# Fitting a minibinder to the small subunit of exodeoxyribonuclease 7

A helical surface that mixes nonpolar side chains with glutamates poses an awkward chemical problem. Covering the nonpolar groups is favorable, but taking water from nearby carboxylates is costly unless they find new partners. The target here, the exodeoxyribonuclease 7 small subunit from Hyphomicrobiales, presented such a surface to a 75-residue minibinder.

Target sequence: MEENPADTIAAMPFEMALKELETIVAKLEQGSVDLEQSIRIYERGEALKKHCEKLLSQAEKKIEKIRLSADGSTEGADALELE

Starting binder: PPLENLSPGERRREIRRRMRAPRFVARFLFEALRRRYGGPVPRETLLQIVRIVFPGSPDIEVVVDFIEELARAAQ

In silico complex, binder last:
């Protein structure tokens, strides 16, 4: 029985992931967790960071599409033939 | 807890804690966007990004303000 934290993280909204990442950073900076726990939460923090970067990349792609559509041209070359 | 239930000192500390989260978000986005764009990002684009990643958040403009502050400090 393994619950893969990365799988759970993959469904996490951006705001939620960043809040947990901030909490992890604070715990590591305080030095209030022992070495084994530090390794575990560090690994979770790395997974959260990667997830946030993926969501940001997805947002940037959506914005590029929105700008093309709002440009007054048809839906991106209309996905069809205006290009 | 609600800010109204806090003493004045606790209220100030809690406000500072809540403002810390938007600053953390802004720093993350600033660094990530700088790597992707290589230059200044227009405010309208920042607002669009933050709205997509923070749908319905009341802090959208605060986050964008912090991103622009970081960009100015990096000049």
């Amino acid at each position: 029985m393994e619950e893969n934290p990365a799988d759970t993280i993959a469904a996490m909204p951006f705001e939620m992931a960043l809040k947990e990442l901030e909490t992890i950073v604070a715990k590591l900076e305080q030095g209030s967790v022992d070495l084994e726990q530090s390794i575990r939460i560090y690994e979770r923090g790395e997974a959260l960071k990667k997830h946030c970067e993926k969501l940001l990349s997805q947002a940037e792609k959506k914005i590029e599409k929105i700008r093309l559509s709002a440009d007054g041209s048809t839906e991106g070359a209309d996905a069809l033939e205006l290009e | 807890p609600p800010l109204e239930n806090l003493s004045p000192g606790e209220r100030r500390r809690e406000i500072r804690r809540r403002m810390r989260a938007p600053r953390f978000v802004a720093r993350f986005l600033f660094e990530a966007l700088r790597r992707r764009y290589g230059g200044p990002v227009p405010r309208e684009t920042l607002l669009q990004i933050v709205r997509i990643v923070f749908p319905g958040s009341p802090d959208i403009e605060v986050v964008v303000d912090f991103i622009e502050e970081l960009a100015r400090a990096a000049q």

All structures and binding outcomes below were computed, not measured. Each round was compared with the parent sequence, meaning the best design up to that point.

## Round 1: L29->K + E44->Q

The pair L29->K + E44->Q underperformed the starting design in silico. It put a charge in place of a leucine on binder helix 1 and removed one from helix 2. Neither design could be placed reliably on the target, so contacts offered no explanation.

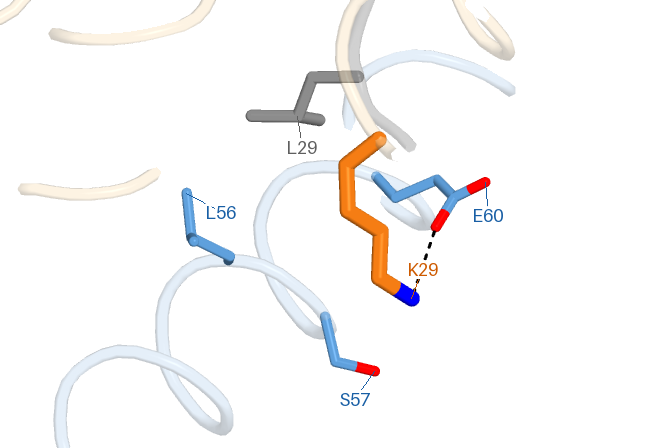
L29->K near target L56, S57 and E60, with the old binder laid onto the new pose (old side chain gray, new orange, target residues blue). In every panel, a dashed line is a polar contact in that particular model; a bond that most other predictions lack is treated as absent in the text.

## Round 2: F28->Q

Predicted binding was reduced by F28->Q. An aromatic ring on binder helix 1 became a polar amide, which may have cost nonpolar surface, although the binding geometry remained uncertain.

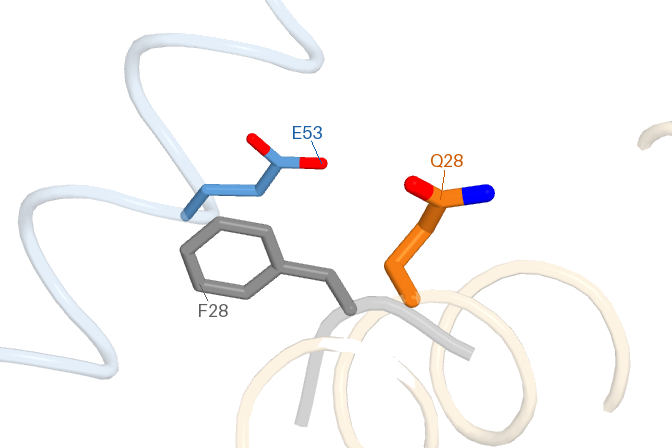
F28->Q near target E53, with the old binder superimposed on the new pose.

## Round 3: F28->V + E44->L

With F28->V + E44->L, the design was inferior by the score. Both new side chains were aliphatic, but no trustworthy complex emerged, and their effects could not be separated.

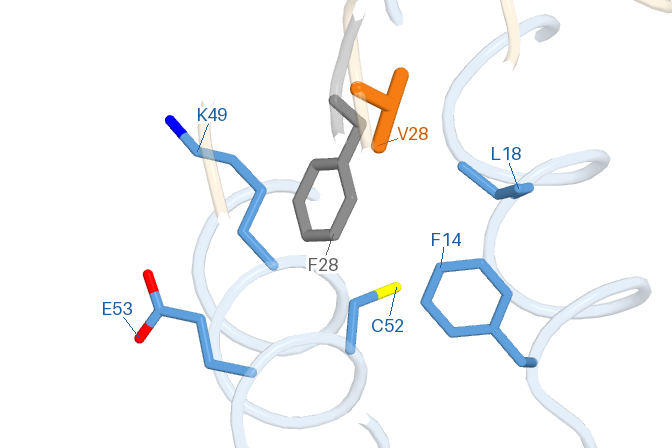
F28->V with target F14, L18, K49, C52 and E53.

## Round 4: R36->Q

R36->Q lowered predicted affinity. Losing a positive charge from binder helix 1 could plausibly hurt against an acidic surface, but the model was too uncertain to identify a partner.

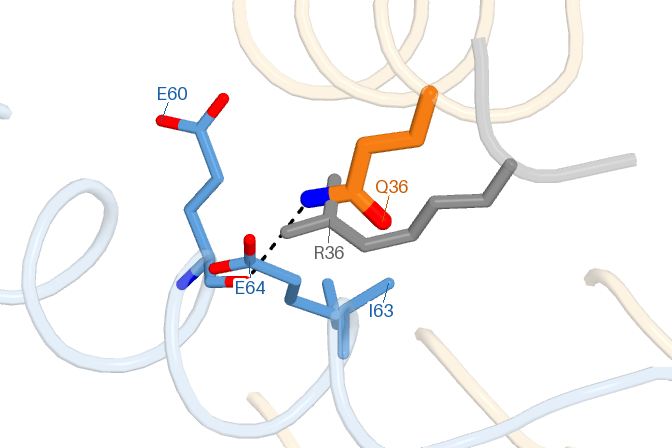
R36->Q near target E60, I63 and E64, with the old binder overlaid on the new pose.

## Round 5: V53->G

The V53->G variant underperformed in silico, again without a dependable placement. Glycine removed a side chain from binder helix 2 and probably made the helix less stable, and either effect might have mattered.

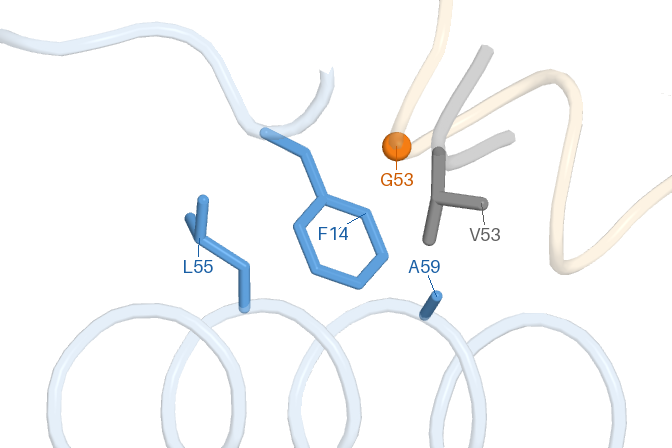
V53->G with target F14, L55 and A59.

## Round 6: A21->N + F24->Y

Together, A21->N + F24->Y reduced predicted binding, leaving the starting design as the parent sequence. Both added polar groups to binder helix 1, but with the complex still ill defined, the cause stayed open.

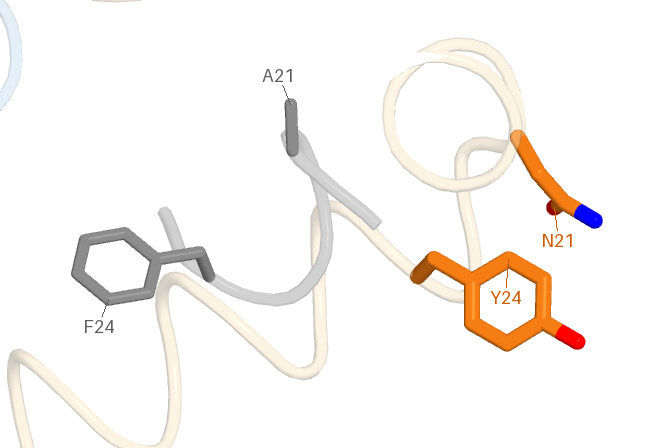
A21->N + F24->Y, with the old binder laid onto the new pose and no target residue close enough to draw.

## Round 7: V53->L

Predicted affinity was far higher with V53->L, which was carried forward. The binder now had a well-defined position, with its L53 nestled against target F14, L55, L56 and A59. Leucine reaches farther than valine and is more comfortable in a helix, so it probably filled this nonpolar patch well enough to anchor helix 2.

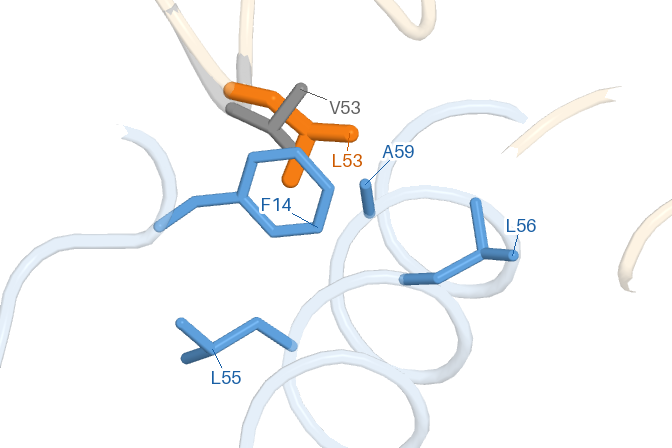
V53->L with target F14, L55, L56 and A59.

## Round 8: F24->Y

Against the new parent sequence, F24->Y was inferior by the score. Both rings lay against target L18, L21 and E22, so the contacts did not explain the difference. One possibility was that the added hydroxyl lost water without gaining a hydrogen bond.

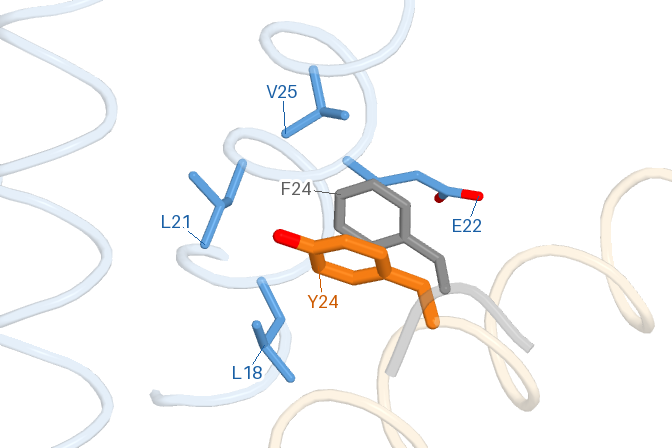
F24->Y with target L18, L21, E22 and V25.

## Round 9: F24->L + Y37->N

The combination F24->L + Y37->N lowered predicted affinity. Binder L24 retained target L18 and E22 but no longer reached L21. Binder N37 only grazed target E60, which the tyrosine had both leaned on and hydrogen-bonded. A new contact between binder V25 and target F14 apparently did not compensate.

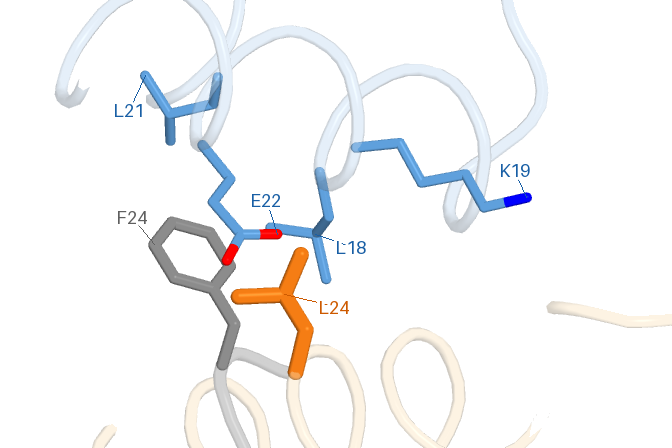
F24->L with target L18, K19, L21 and E22.

## Round 10: Y37->N

On its own, Y37->N left predicted binding essentially unchanged and was not kept. The asparagine gave up packing against target E60 but preserved the hydrogen bond. Meanwhile, binder R20 met target E22, and binder R36 hydrogen-bonded to target S57. This pointed to F24->L as the likelier liability in round 9.

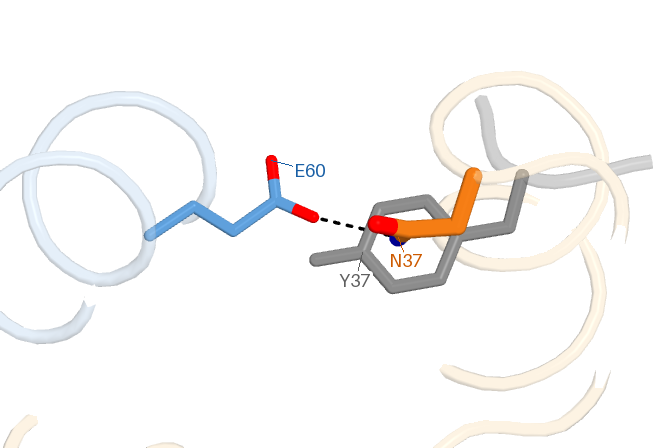
Y37->N beside target E60.

## Round 11: F54->M

F54->M outperformed the parent sequence by a wide margin in silico and was retained alongside V53->L. This binder loop residue touched target F14 and E15 both before and after, while binder V25 gained contact with target F14. Flexible methionine may have let the binder settle around that ring better than a rigid phenyl group did, though the contacts alone hardly explained so large a gain.

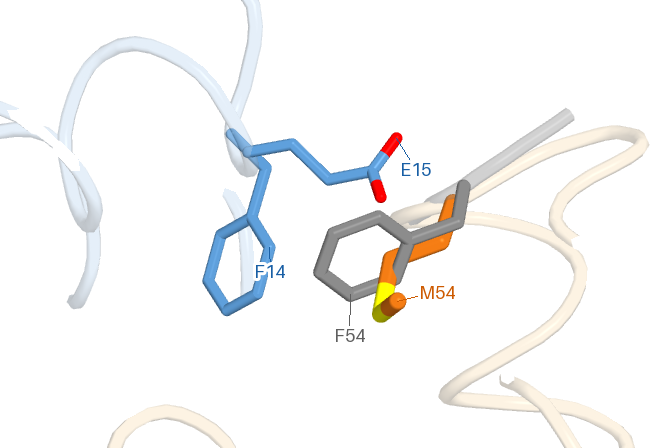
F54->M with target F14 and E15.

## Round 12: Q48->W

Predicted affinity stayed about level with Q48->W, so the parent sequence stood. On binder helix 2, tryptophan kept the glutamine's contact with target I63 and extended to I66. The extra coverage seemed to bring no net benefit.

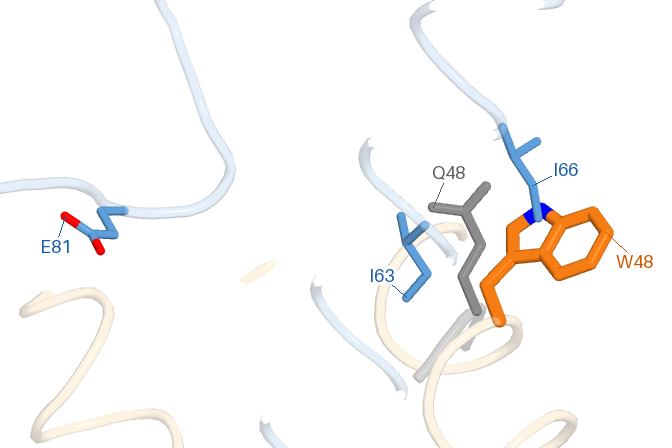
Q48->W with target I63, I66 and E81.

## Round 13: F24->H

F24->H reduced predicted binding. The smaller, more polar ring kept target E22 but lost L18 and L21, while binder R36 picked up target L56. Taken with the tyrosine and leucine variants, this suggested that binder position 24 preferred a large, wholly nonpolar ring.

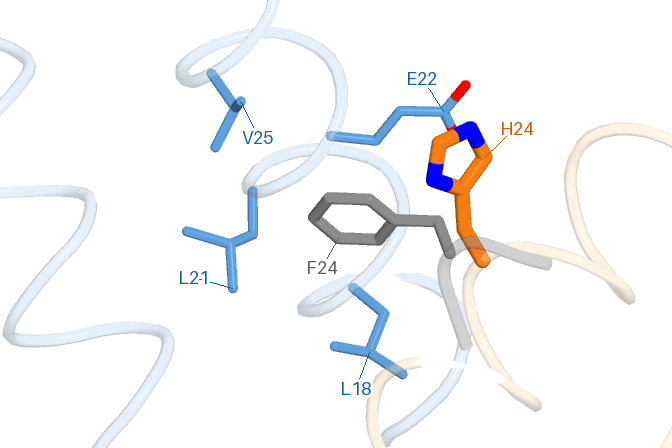
F24->H with target L18, L21, E22 and V25.

## Round 14: V25->I + L53->F

The double mutation V25->I + L53->F was far inferior by the score. Binder F53 touched the same target residues as the leucine, but binder I25 held only target L18, and both it and binder M54 lost target F14. Added bulk may have disturbed the fit around that ring, although neither mutation was tested alone.

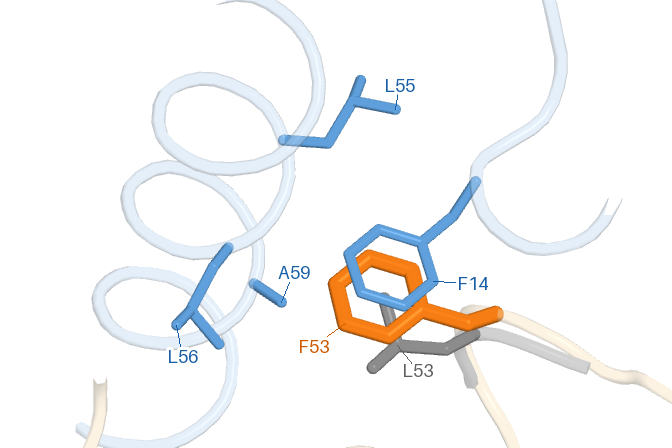
L53->F with target F14, L55, L56 and A59.

## Round 15: R36->A

With R36->A, predicted affinity was lower. The arginine had hydrogen-bonded to target S57 and lain against E60 in a salt bridge, whereas alanine scarcely reached E60. The salt bridge from binder R35 to target E53 also disappeared. These polar links therefore appeared to contribute alongside the nonpolar packing.

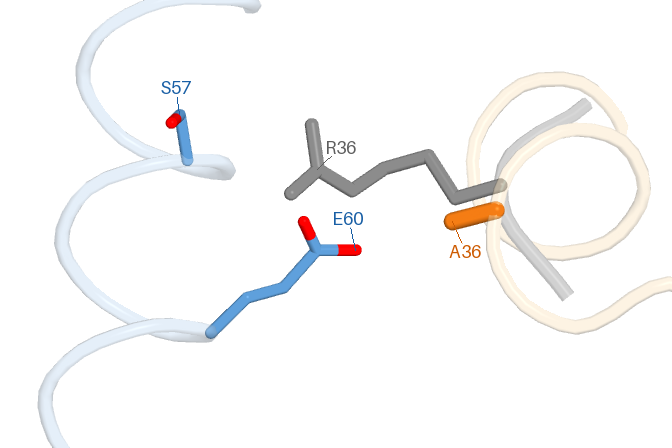
R36->A with target S57 and E60.

## Round 16: L53->A

L53->A sharply reduced predicted binding. Alanine kept target F14 but lost L55, L56 and A59, and binder V25 also parted from target F14. A methyl group was presumably too short to fill the patch, in keeping with the poor showing of valine and glycine here.

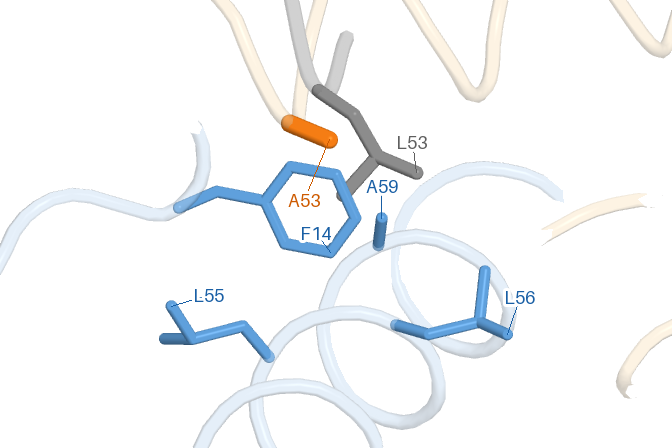
L53->A with target F14, L55, L56 and A59.

## Round 17: M54->R

The M54->R variant underperformed in silico. Arginine still touched target F14 and formed a salt bridge with E15, while binder R36 gained contact with target L56 and a hydrogen bond to the backbone of target E53. Binder V25, however, lost target F14. Nonpolar fit near this loop was probably worth more than the added polar pairs.

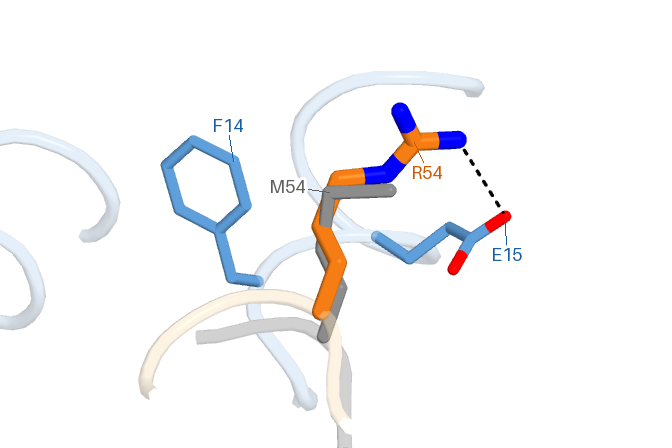
M54->R with target F14 and E15.

## Round 18: F28->V + M54->K

Predicted affinity was far lower for F28->V + M54->K, and the binder could no longer be placed reliably. In the parent sequence, binder F28 spanned target F14, L18, C52 and E53, while binder M54 covered target F14 and E15. Shrinking one and charging the other likely undermined their shared grip on target F14, though the share due to each was unknown.

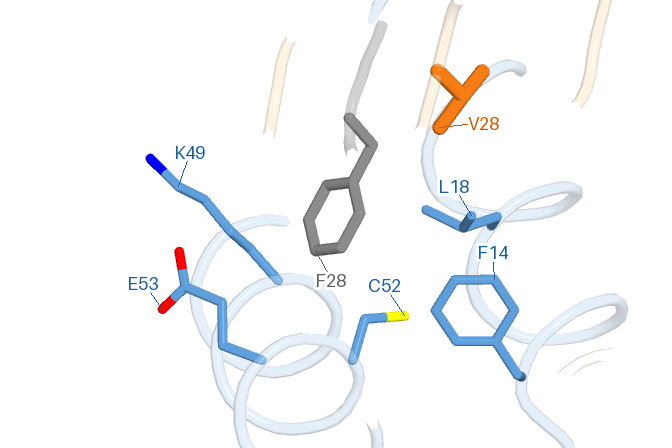
F28->V near target F14, L18, K49, C52 and E53, with the variant laid onto the earlier design's pose.

## Round 19: V25->N + Y37->R

V25->N + Y37->R improved predicted binding, and both mutations were kept. Binder R37 replaced the tyrosine's hydrogen bond to target E60 with a salt bridge, and binder R36 gained packing against target S57. Binder N25 retained target L18 but not F14, while binder F24 lost target L18. Better charge pairing may have outweighed those losses, but neither mutation was isolated, so the credit belonged to the pair.

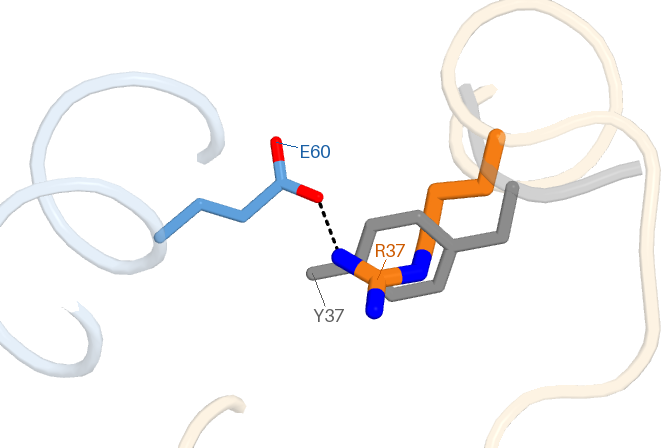
Y37->R beside target E60.

## The best design and what the target favored

The round 19 design was the best overall: PPLENLSPGERRREIRRRMRAPRFNARFLFEALRRRRGGPVPRETLLQIVRILMPGSPDIEVVVDFIEELARAAQ

It carried V25->N + Y37->R + V53->L + F54->M, was far superior to the start by the score, and had a confidently modelled interface.

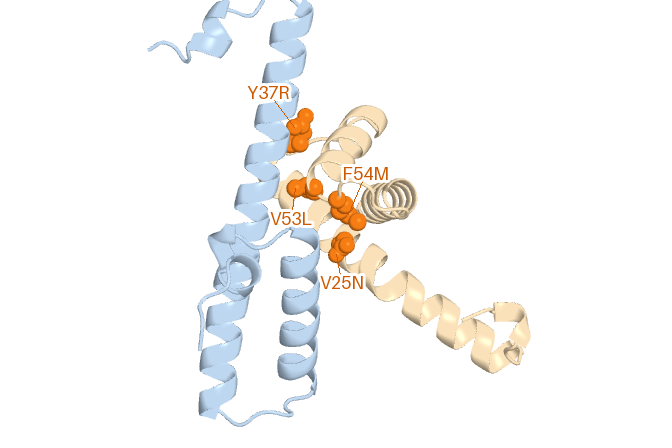
The whole final complex, with the target pale blue, the binder pale orange and the side chains that differ from the start as orange spheres.

Above all, the predictions favored well-fitted nonpolar side chains around target F14. Leucine at binder position 53 reached from that ring to target L55, L56 and A59, and methionine suited the adjoining loop position 54. Phenylalanine was preferred at binder positions 24 and 28, facing target L21 and E22 in the first case and F14, L18, C52 and E53 in the second. Binder L29 and L33 covered target L56, and binder I49 and I52 met target I63, although none of these was tested alone.

Along the acidic part of the site, the favored design used arginines, pairing binder R35 with target E53, and binder R36 and R37 with target E60. The evidence was most direct for R36.

The predictions argued against shortening binder L53, replacing R36, or putting smaller or more polar residues at positions 24 and 28. They also disfavored enlarging positions 25 and 53 together, and placing a positive charge at 54, even when it made a salt bridge. Extra bulk at position 48 brought no predicted gain.